Side-chain substitutions in a nanobody against a Lactococcus Spx/MgsR protein

The target was the Spx/MgsR family RNA polymerase-binding regulatory protein from Lactococcus.

Target sequence: MIKIYLSGSCSSCRKAKKWLRKHHIEFEEINLSKDFMEKDDLIKILSLTENGFEDIIATRGKTYASLNYNFDELGLEKAFGLIQENPRLLKRPLIFDEDCLLIGFNEDGIRAFIPPEVRRIELRERLILV

Starting nanobody sequence: EVQLVESGGGLVQPGGSLRLSCAASGFTFYVARMSWVRQAPGKGLEWVADIRPINDKTYYVDSVKGRFTISRDNAKKSLYLQMNSLRAEDTAVYYCARVVPPNRYEFKILHRGQGTLVTVSS

Co-folded model of the target and the binder:
């Protein structure tokens, strides 16, 4: 199941939802203005990043500046707590499933969520990048 | 500094068993997607098994299903591969790897160790 973490005033979030609906792709929407990020979802998202928190934390916002933390030096528990208290720290949307993560909206990138003809691409069928 | 150190390789007869271990350091292990990848002599890299950080969900290449078991111990920052009913075609250098999929068609190895040699021979 594809999940999307978003907020209400986010144009990229609206574009992502519109694109997924147009392609008849089911997804679960979590609005960070009303709900909290689940810890397991944060772990899953981080497992799909190359650079960890650097990839998903919005470092240009007032919230990040006011906290004066380096998230890459924090433990997961402390970082998760800060995110729950300050959901604006997260880049939006965060679109993910078991194998794919898209941060923000990118029309080429979101195509990764089109279901393959077989439900799952076999791992042996993927190219190994070094 | 990221380190992945494999151990447990060796010489074994067909039908035998080996358990590979990998000690990890320098990254947050319990959020990492981990794989075993192997390289047979004169061949390219072949993905063998994959384990997710959530619910320890696992995946295997068809040639090892039912014979190999990948597992992890987050407290010890360790990755394991139990290899049973070994065959000559399993002969390879086995690498512990931290991986990400940039898309559905590719895996990227972010880090891997030096490897441990498994030789299956009569």
């Amino acid at each position: 199941m594809i999940k999307i973490y978003l907020s209400g005033s986010c144009s990229s979030c609206r574009k992502a939802k519109k694109w997924l609906r147009k392609h008849h792709i089911e997804f679960e929407e979590i609005n960070l203005s009303k709900d909290f990020m689940e810890k397991d979802d944060l772990i899953k998202i981080l497992s799909l990043t190359e650079n960890g928190f650097e990839d998903i934390i919005a470092t240009r916002g007032k919230t990040y500046a006011s906290l004066n933390y380096n998230f890459d030096e924090l433990g997961l528990e402390k970082a998760f707590g800060l995110i729950q208290e300050n959901p604006r720290l997260l880049k939006r949307p965060l679109i993910f499933d078991e194998d794919c993560l898209l941060i923000g909206f990118n029309e080429d990138g979101i195509r990764a969520f089109i279901p393959p003809e077989v439900r799952r691409i076999e791992l042996r069928e993927r190219l190994i990048l070094v | 500094e990221v380190q992945l150190v494999e151990s447990g390789g060796g010489l074994v007869q067909p039908g035998g068993s080996l358990r590979l271990s990998c000690a990890a350091s320098g990254f947050t292990f319990y959020v990492a997607r981990m794989s075993w990848v192997r390289q047979a002599p004169g061949k390219g890299l072949e993905w063998v098994a994959d384990i997710r950080p959530i619910n320890d969900k696992t995946y295997y290449v068809d040639s090892v299903k039912g014979r190999f078991t990948i597992s992890r111990d987050n407290a010890k920052k360790s990755l394991y591969l139990q290899m049973n009913s070994l065959r000559a075609e399993d002969t390879a250098v086995y690498y512990c790897a931290r991986v990400v999929p940039p898309n559905r068609y590719e895996f990227k190895i972010l880090h891997r160790g030096q490897g441990t040699l498994v030789t299956v021979s009569s």

Every structure and outcome here came from computational prediction, with nothing measured in an assay.

Trial 1 made D50Y+R104M in the nanobody (numbered sequentially along the chain). Asp50 in CDR2 had no stable target contact. Arg104 in CDR3 formed a salt bridge with target Asp97, lay against Cys100, and made hydrogen bonds involving backbone atoms with Ala112 and Arg126. Predicted affinity decreased sharply, and the start remained the current lead. The variant could not be placed reliably on the target. Methionine lacks arginine's charge and side-chain hydrogen bond donors, a plausible cause, although Tyr50 may have contributed.

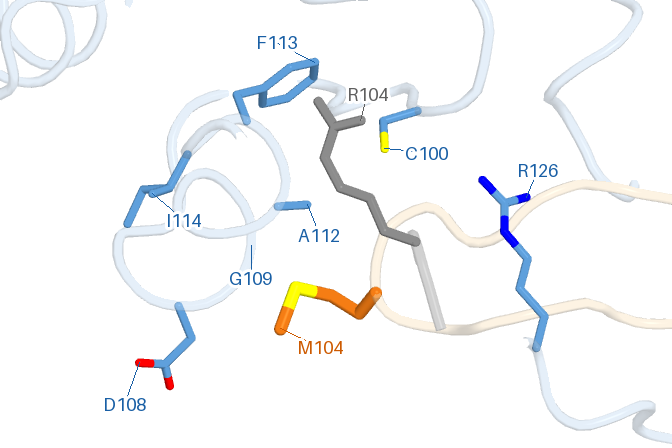
R104M laid onto the earlier design's pose, with the old side chain gray, the new one orange, and target residues including Cys100, Ala112 and Arg126 blue. In every panel, a dashed line is a polar contact in that particular model; a bond that most other predictions lack is treated as absent in the text.

Trial 2, L110T, changed a CDR3 leucine that rested against target Glu50. Computed binding went down, and no dependable pose emerged. Threonine is shorter and more polar, so it may have covered the aliphatic part of that glutamate less well.

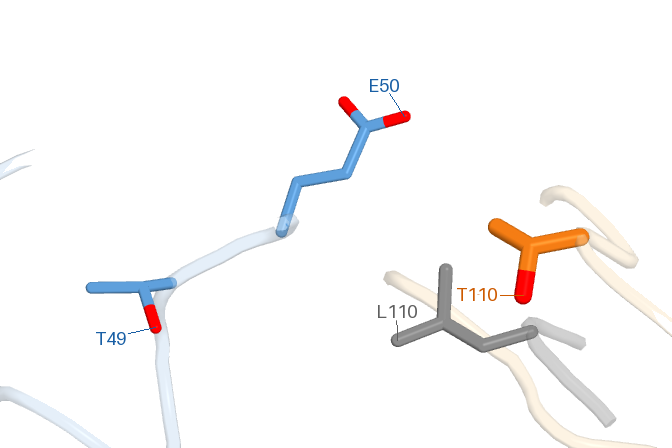
L110T beside target Thr49 and Glu50.

Trial 3 was Y30F+R98S. Tyr30 in CDR1 leaned on target Leu76, while Arg98 in CDR3 only grazed target Thr49 and Glu50. The predicted effect was negative. With the variant's placement uncertain, the contacts could not show whether losing the hydroxyl or the long, charged side chain mattered more.

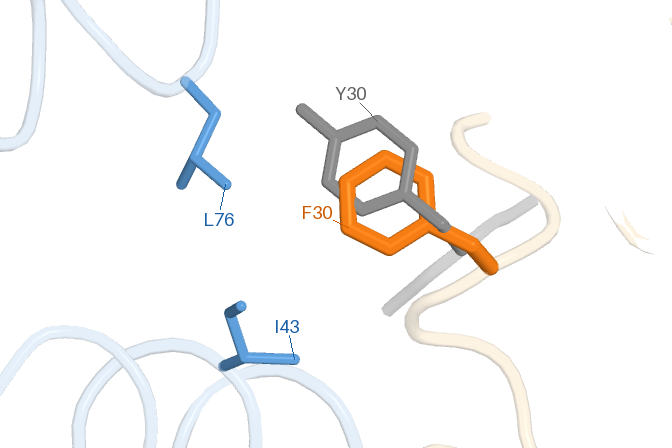
Y30F near target Ile43 and Leu76.

Trial 4, P102L, replaced a CDR3 proline that just reached target Leu129. Predicted affinity was about the same, and the substitution was not kept. Leucine found no consistent partner, and packing was lost between binder Arg104 and target Cys100 and between binder Lys108 and target Glu50. Position 102 appeared tolerant, perhaps because it was peripheral.

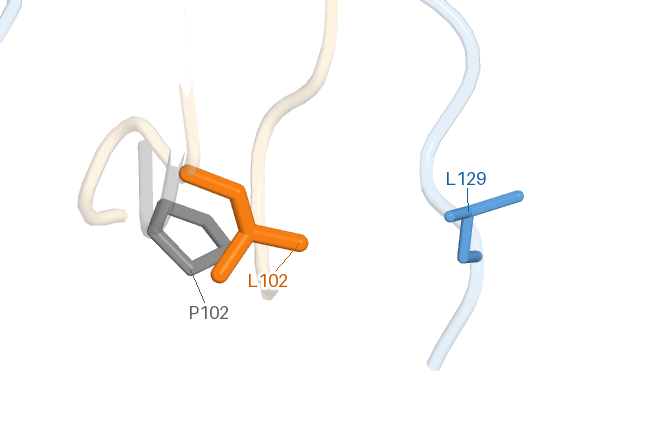
P102L with target Leu129.

Trial 5, P53R, altered a CDR2 proline seated against the target's helical residues Ile43 and Ser47. The modelled interaction got much weaker, with no trustworthy pose. A long, charged side chain probably suited this close contact poorly, and the loop may also have needed proline's rigidity.

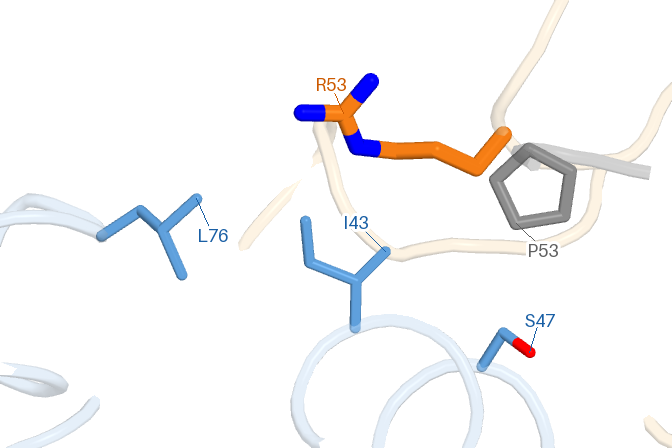
P53R among target Ile43, Ser47 and Leu76.

Trial 6 made Y105F+K108T in CDR3. Tyr105 shared a backbone hydrogen bond with target Leu127, and Lys108 lay against target Glu50 and Leu129, forming a salt bridge with the glutamate. Predicted affinity was far lower, and the binding geometry was unresolved. Phenylalanine can make the same backbone bond, whereas threonine cannot make a salt bridge, so K108T was the likelier cause, though it was not tested alone.

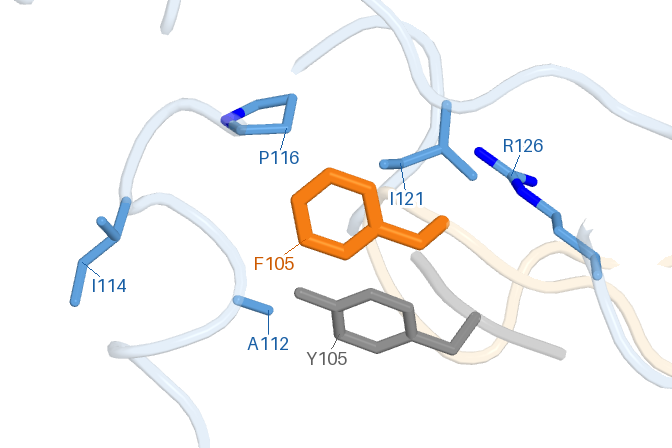
Y105F laid onto the earlier design's pose, near target Pro116, Ile121 and Arg126.

Trial 7, I54V, shortened a CDR2 side chain that touched target Asp40 and Ile43. Predicted affinity increased, and this variant became the current lead. Valine kept both contacts and added target Lys44. Being one carbon smaller may have let it settle more closely against the helix.

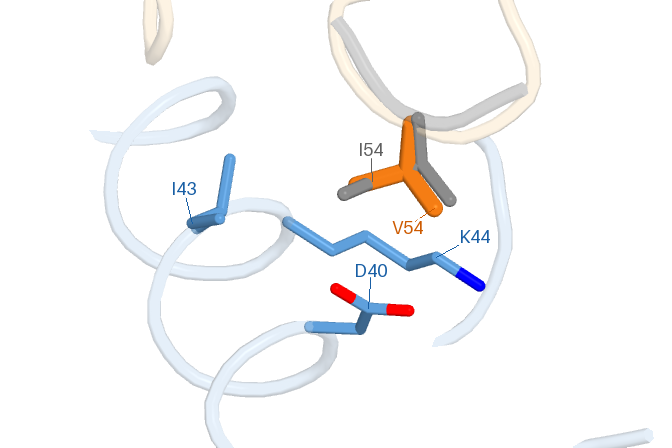
I54V against target Asp40, Ile43 and Lys44.

Trial 8 applied R98N+F107Y to the new lead. Binder Arg98 brushed target Thr49 and Glu50, while Phe107 in CDR3 contacted target Leu123 and Arg126 and paired its backbone with Leu127 and Leu129. Computed binding hardly moved, so the lead stood. Asn98 had no regular contact, and Tyr107 bonded instead to the backbone of target Ile128. The new pairing may have offset the lost contacts, but the two substitutions could not be judged separately.

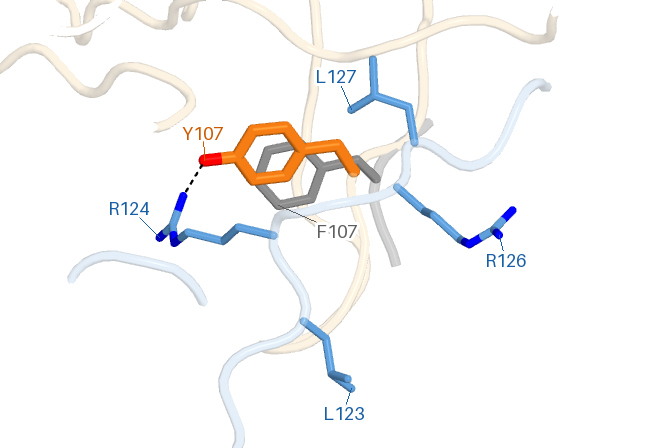
F107Y with target Leu123, Arg124, Arg126 and Leu127.

Trial 9, E106Q, removed the charge from a CDR3 residue lying on target Leu129. The predicted effect was neutral, and glutamate stayed. Glutamine made the same contact, suggesting that shape mattered more than charge here.

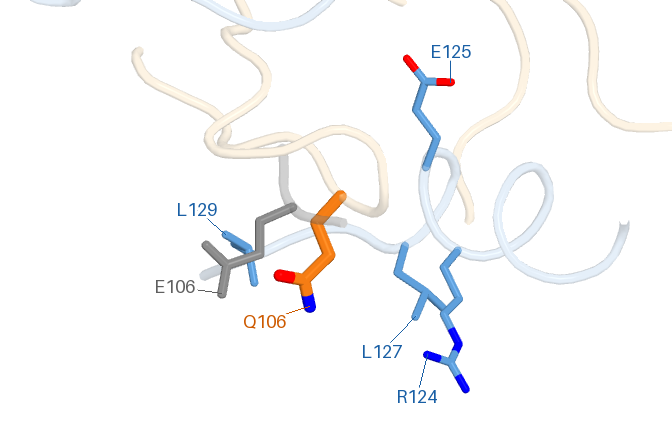
E106Q near target Arg124, Glu125, Leu127 and Leu129.

Trial 10 was R33W in CDR1. Arg33 formed a salt bridge with target Asp99 but also sat near the like charge of target Arg126. Computed binding went down steeply, leaving no reliable pose. Any relief from repulsion was apparently outweighed by the lost salt bridge, the bulk of the indole ring, or both.

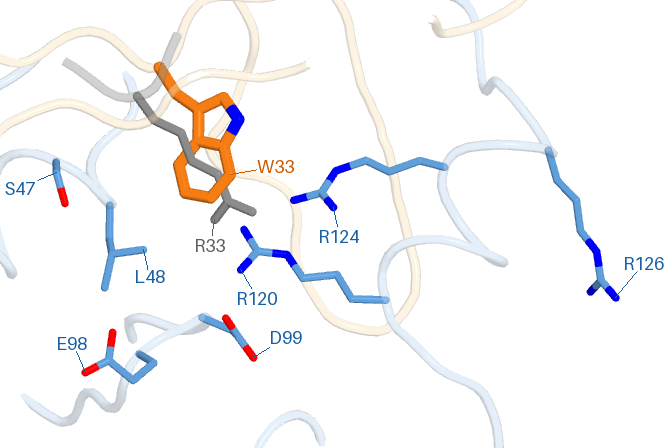
R33W with target residues including Glu98, Asp99 and Arg126.

Trial 11, P101K, replaced a CDR3 proline that rested on target Leu48. The predicted effect was strongly negative, and the complex could not be modelled with confidence. Lysine probably put a charge where a compact nonpolar ring fitted better, and it may have loosened the loop.

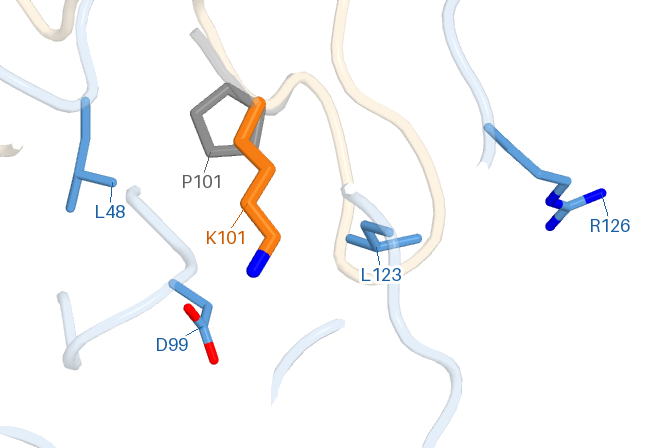
P101K among target Leu48, Asp99, Leu123 and Arg126.

Trial 12, Y30E, returned to the CDR1 tyrosine that lay on target Leu76. The modelled interaction got stronger, and Y30E joined I54V in the current lead. Glu30 only skimmed target Ile43 and Leu76, but its binder neighbour Val31 now packed against Leu76. Removing the ring may have made room for the valine, which the phenylalanine of trial 3 would not have done.

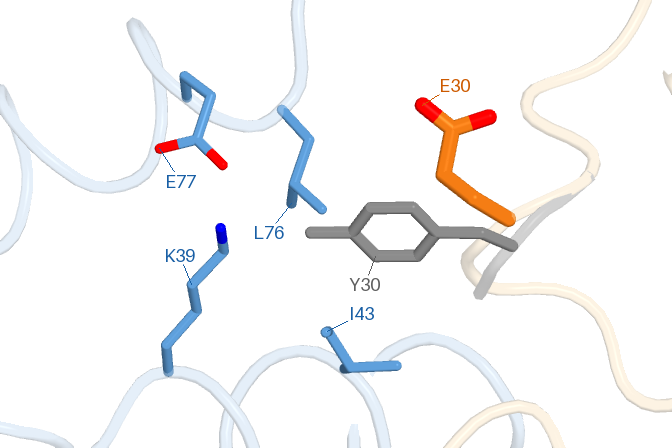
Y30E near target Lys39, Ile43, Leu76 and Glu77.

Trial 13 was R52L+R98H. Arg52 in CDR2 formed salt bridges with target Glu98 and Asp99, close to the positive target Arg126, while binder Arg98 still made only glancing contact with target Thr49 and Glu50. Predicted affinity was higher, and both substitutions were carried forward. Binder Leu52 and Tyr59 now packed against target Glu98, and binder His98 had no lasting contact. Better packing and less repulsion may have repaid the lost salt bridges, although neither substitution could be credited alone.

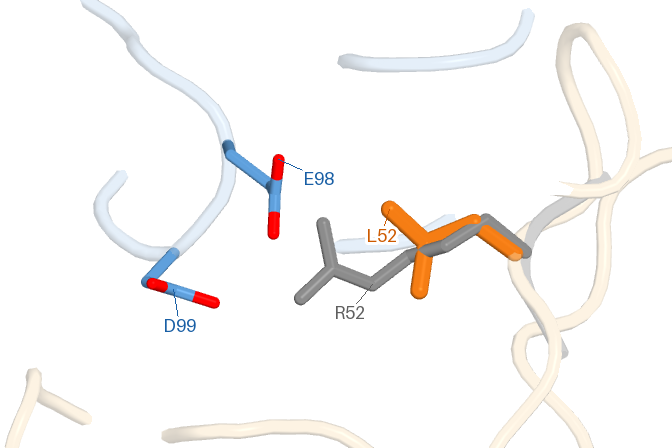
R52L beside target Glu98 and Asp99.

Trial 14, V31F+Y105W, enlarged two binder side chains. Val31 touched target Ile43, Leu46 and Leu76, and Tyr105 lay on target Ile121 while bonding to the backbone of Leu127. Predicted affinity decreased relative to the current lead. Phe31 exchanged target Ile43 for Phe53, and Trp105 moved to target Pro116, losing both earlier contacts. Either larger ring could have shifted its loop unfavorably.

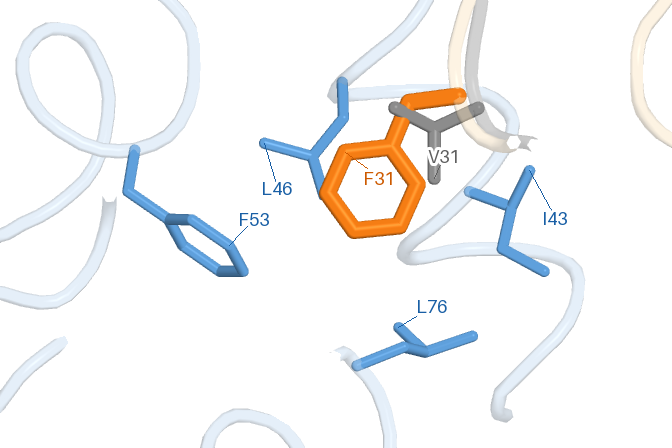
V31F among target Ile43, Leu46, Phe53 and Leu76.

Trial 15, V31I+L110I, changed the same valine, set against target Ile43, Leu46 and Leu76, and the leucine on target Glu50. The modelled interaction got weaker, and the lead was retained. Ile31 kept all three partners, but Ile110 lost its contact. New contacts from binder Arg33 and Lys57 to target Glu98, and from binder Val100 to target Leu48, did not compensate. Together with L110T, this suggested that beta-branched residues suited position 110 poorly, though a cost from Ile31 remained possible.

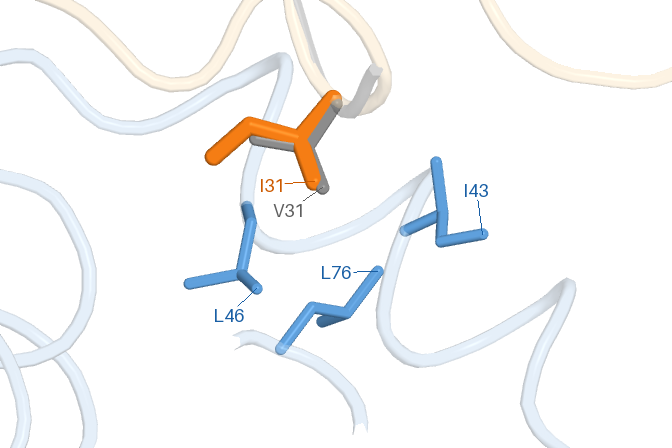
V31I against target Ile43, Leu46 and Leu76.

Trial 16, P102Y, revisited the CDR3 proline in faint contact with target Leu129. Computed binding was essentially unchanged, and proline stayed. Tyrosine packed against Leu129, while binder Glu106 and Phe107 gained contacts with target Leu127 and Ile128, respectively. The added contacts did not explain the flat result, but as with P102L, the position seemed permissive.

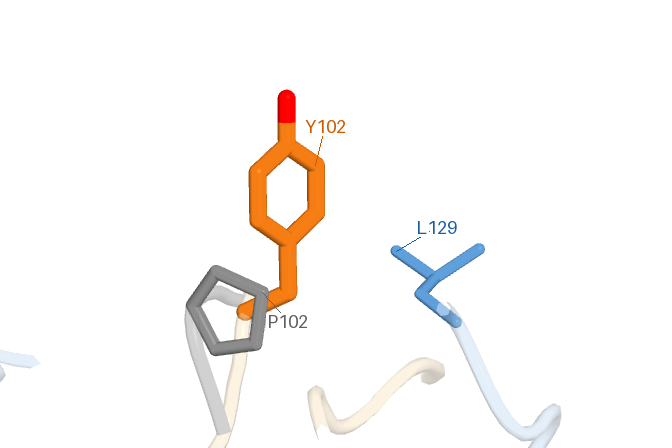
P102Y with target Leu129.

The best design overall came from trial 13 and carried Y30E+R52L+I54V+R98H, with a confidently modelled interface and far higher predicted affinity than the start.

Its sequence was: EVQLVESGGGLVQPGGSLRLSCAASGFTFEVARMSWVRQAPGKGLEWVADILPVNDKTYYVDSVKGRFTISRDNAKKSLYLQMNSLRAEDTAVYYCAHVVPPNRYEFKILHRGQGTLVTVSS

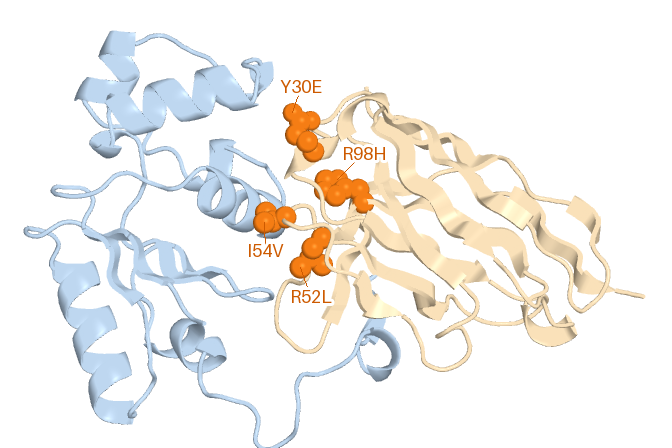
The whole final complex, with the target pale blue, the binder pale orange, and side chains that differ from the start as orange spheres.

Against the target's helical surface around Ile43, Leu46 and Leu76, the predictions favored compact nonpolar binder residues (Val31, Pro53 and Val54), with glutamate preferred to tyrosine at position 30. At the target's acidic loop, Asp97 to Asp99, they favored salt bridges from binder Arg33, Lys57 and Arg104, although Lys57 was never varied and Arg104 changed only in a pair. Binder position 52 could be a neutral leucine, at least alongside His98. In CDR3, the best design kept Pro101 on target Leu48, Lys108 and Leu110 on target Glu50, and the backbones of Tyr105 and Phe107 paired with target Leu127 and Leu129.

Binder positions 102 and 106 tolerated the substitutions tried without gaining from them. The predictions argued against long, charged replacements for Pro53 or Pro101, tryptophan at 33 and threonine at 110. Less certainly, because the evidence came from paired substitutions, they also disfavored removing the positive charge at 104 or 108, adding bulk at 31 or 105, and placing isoleucine at 110.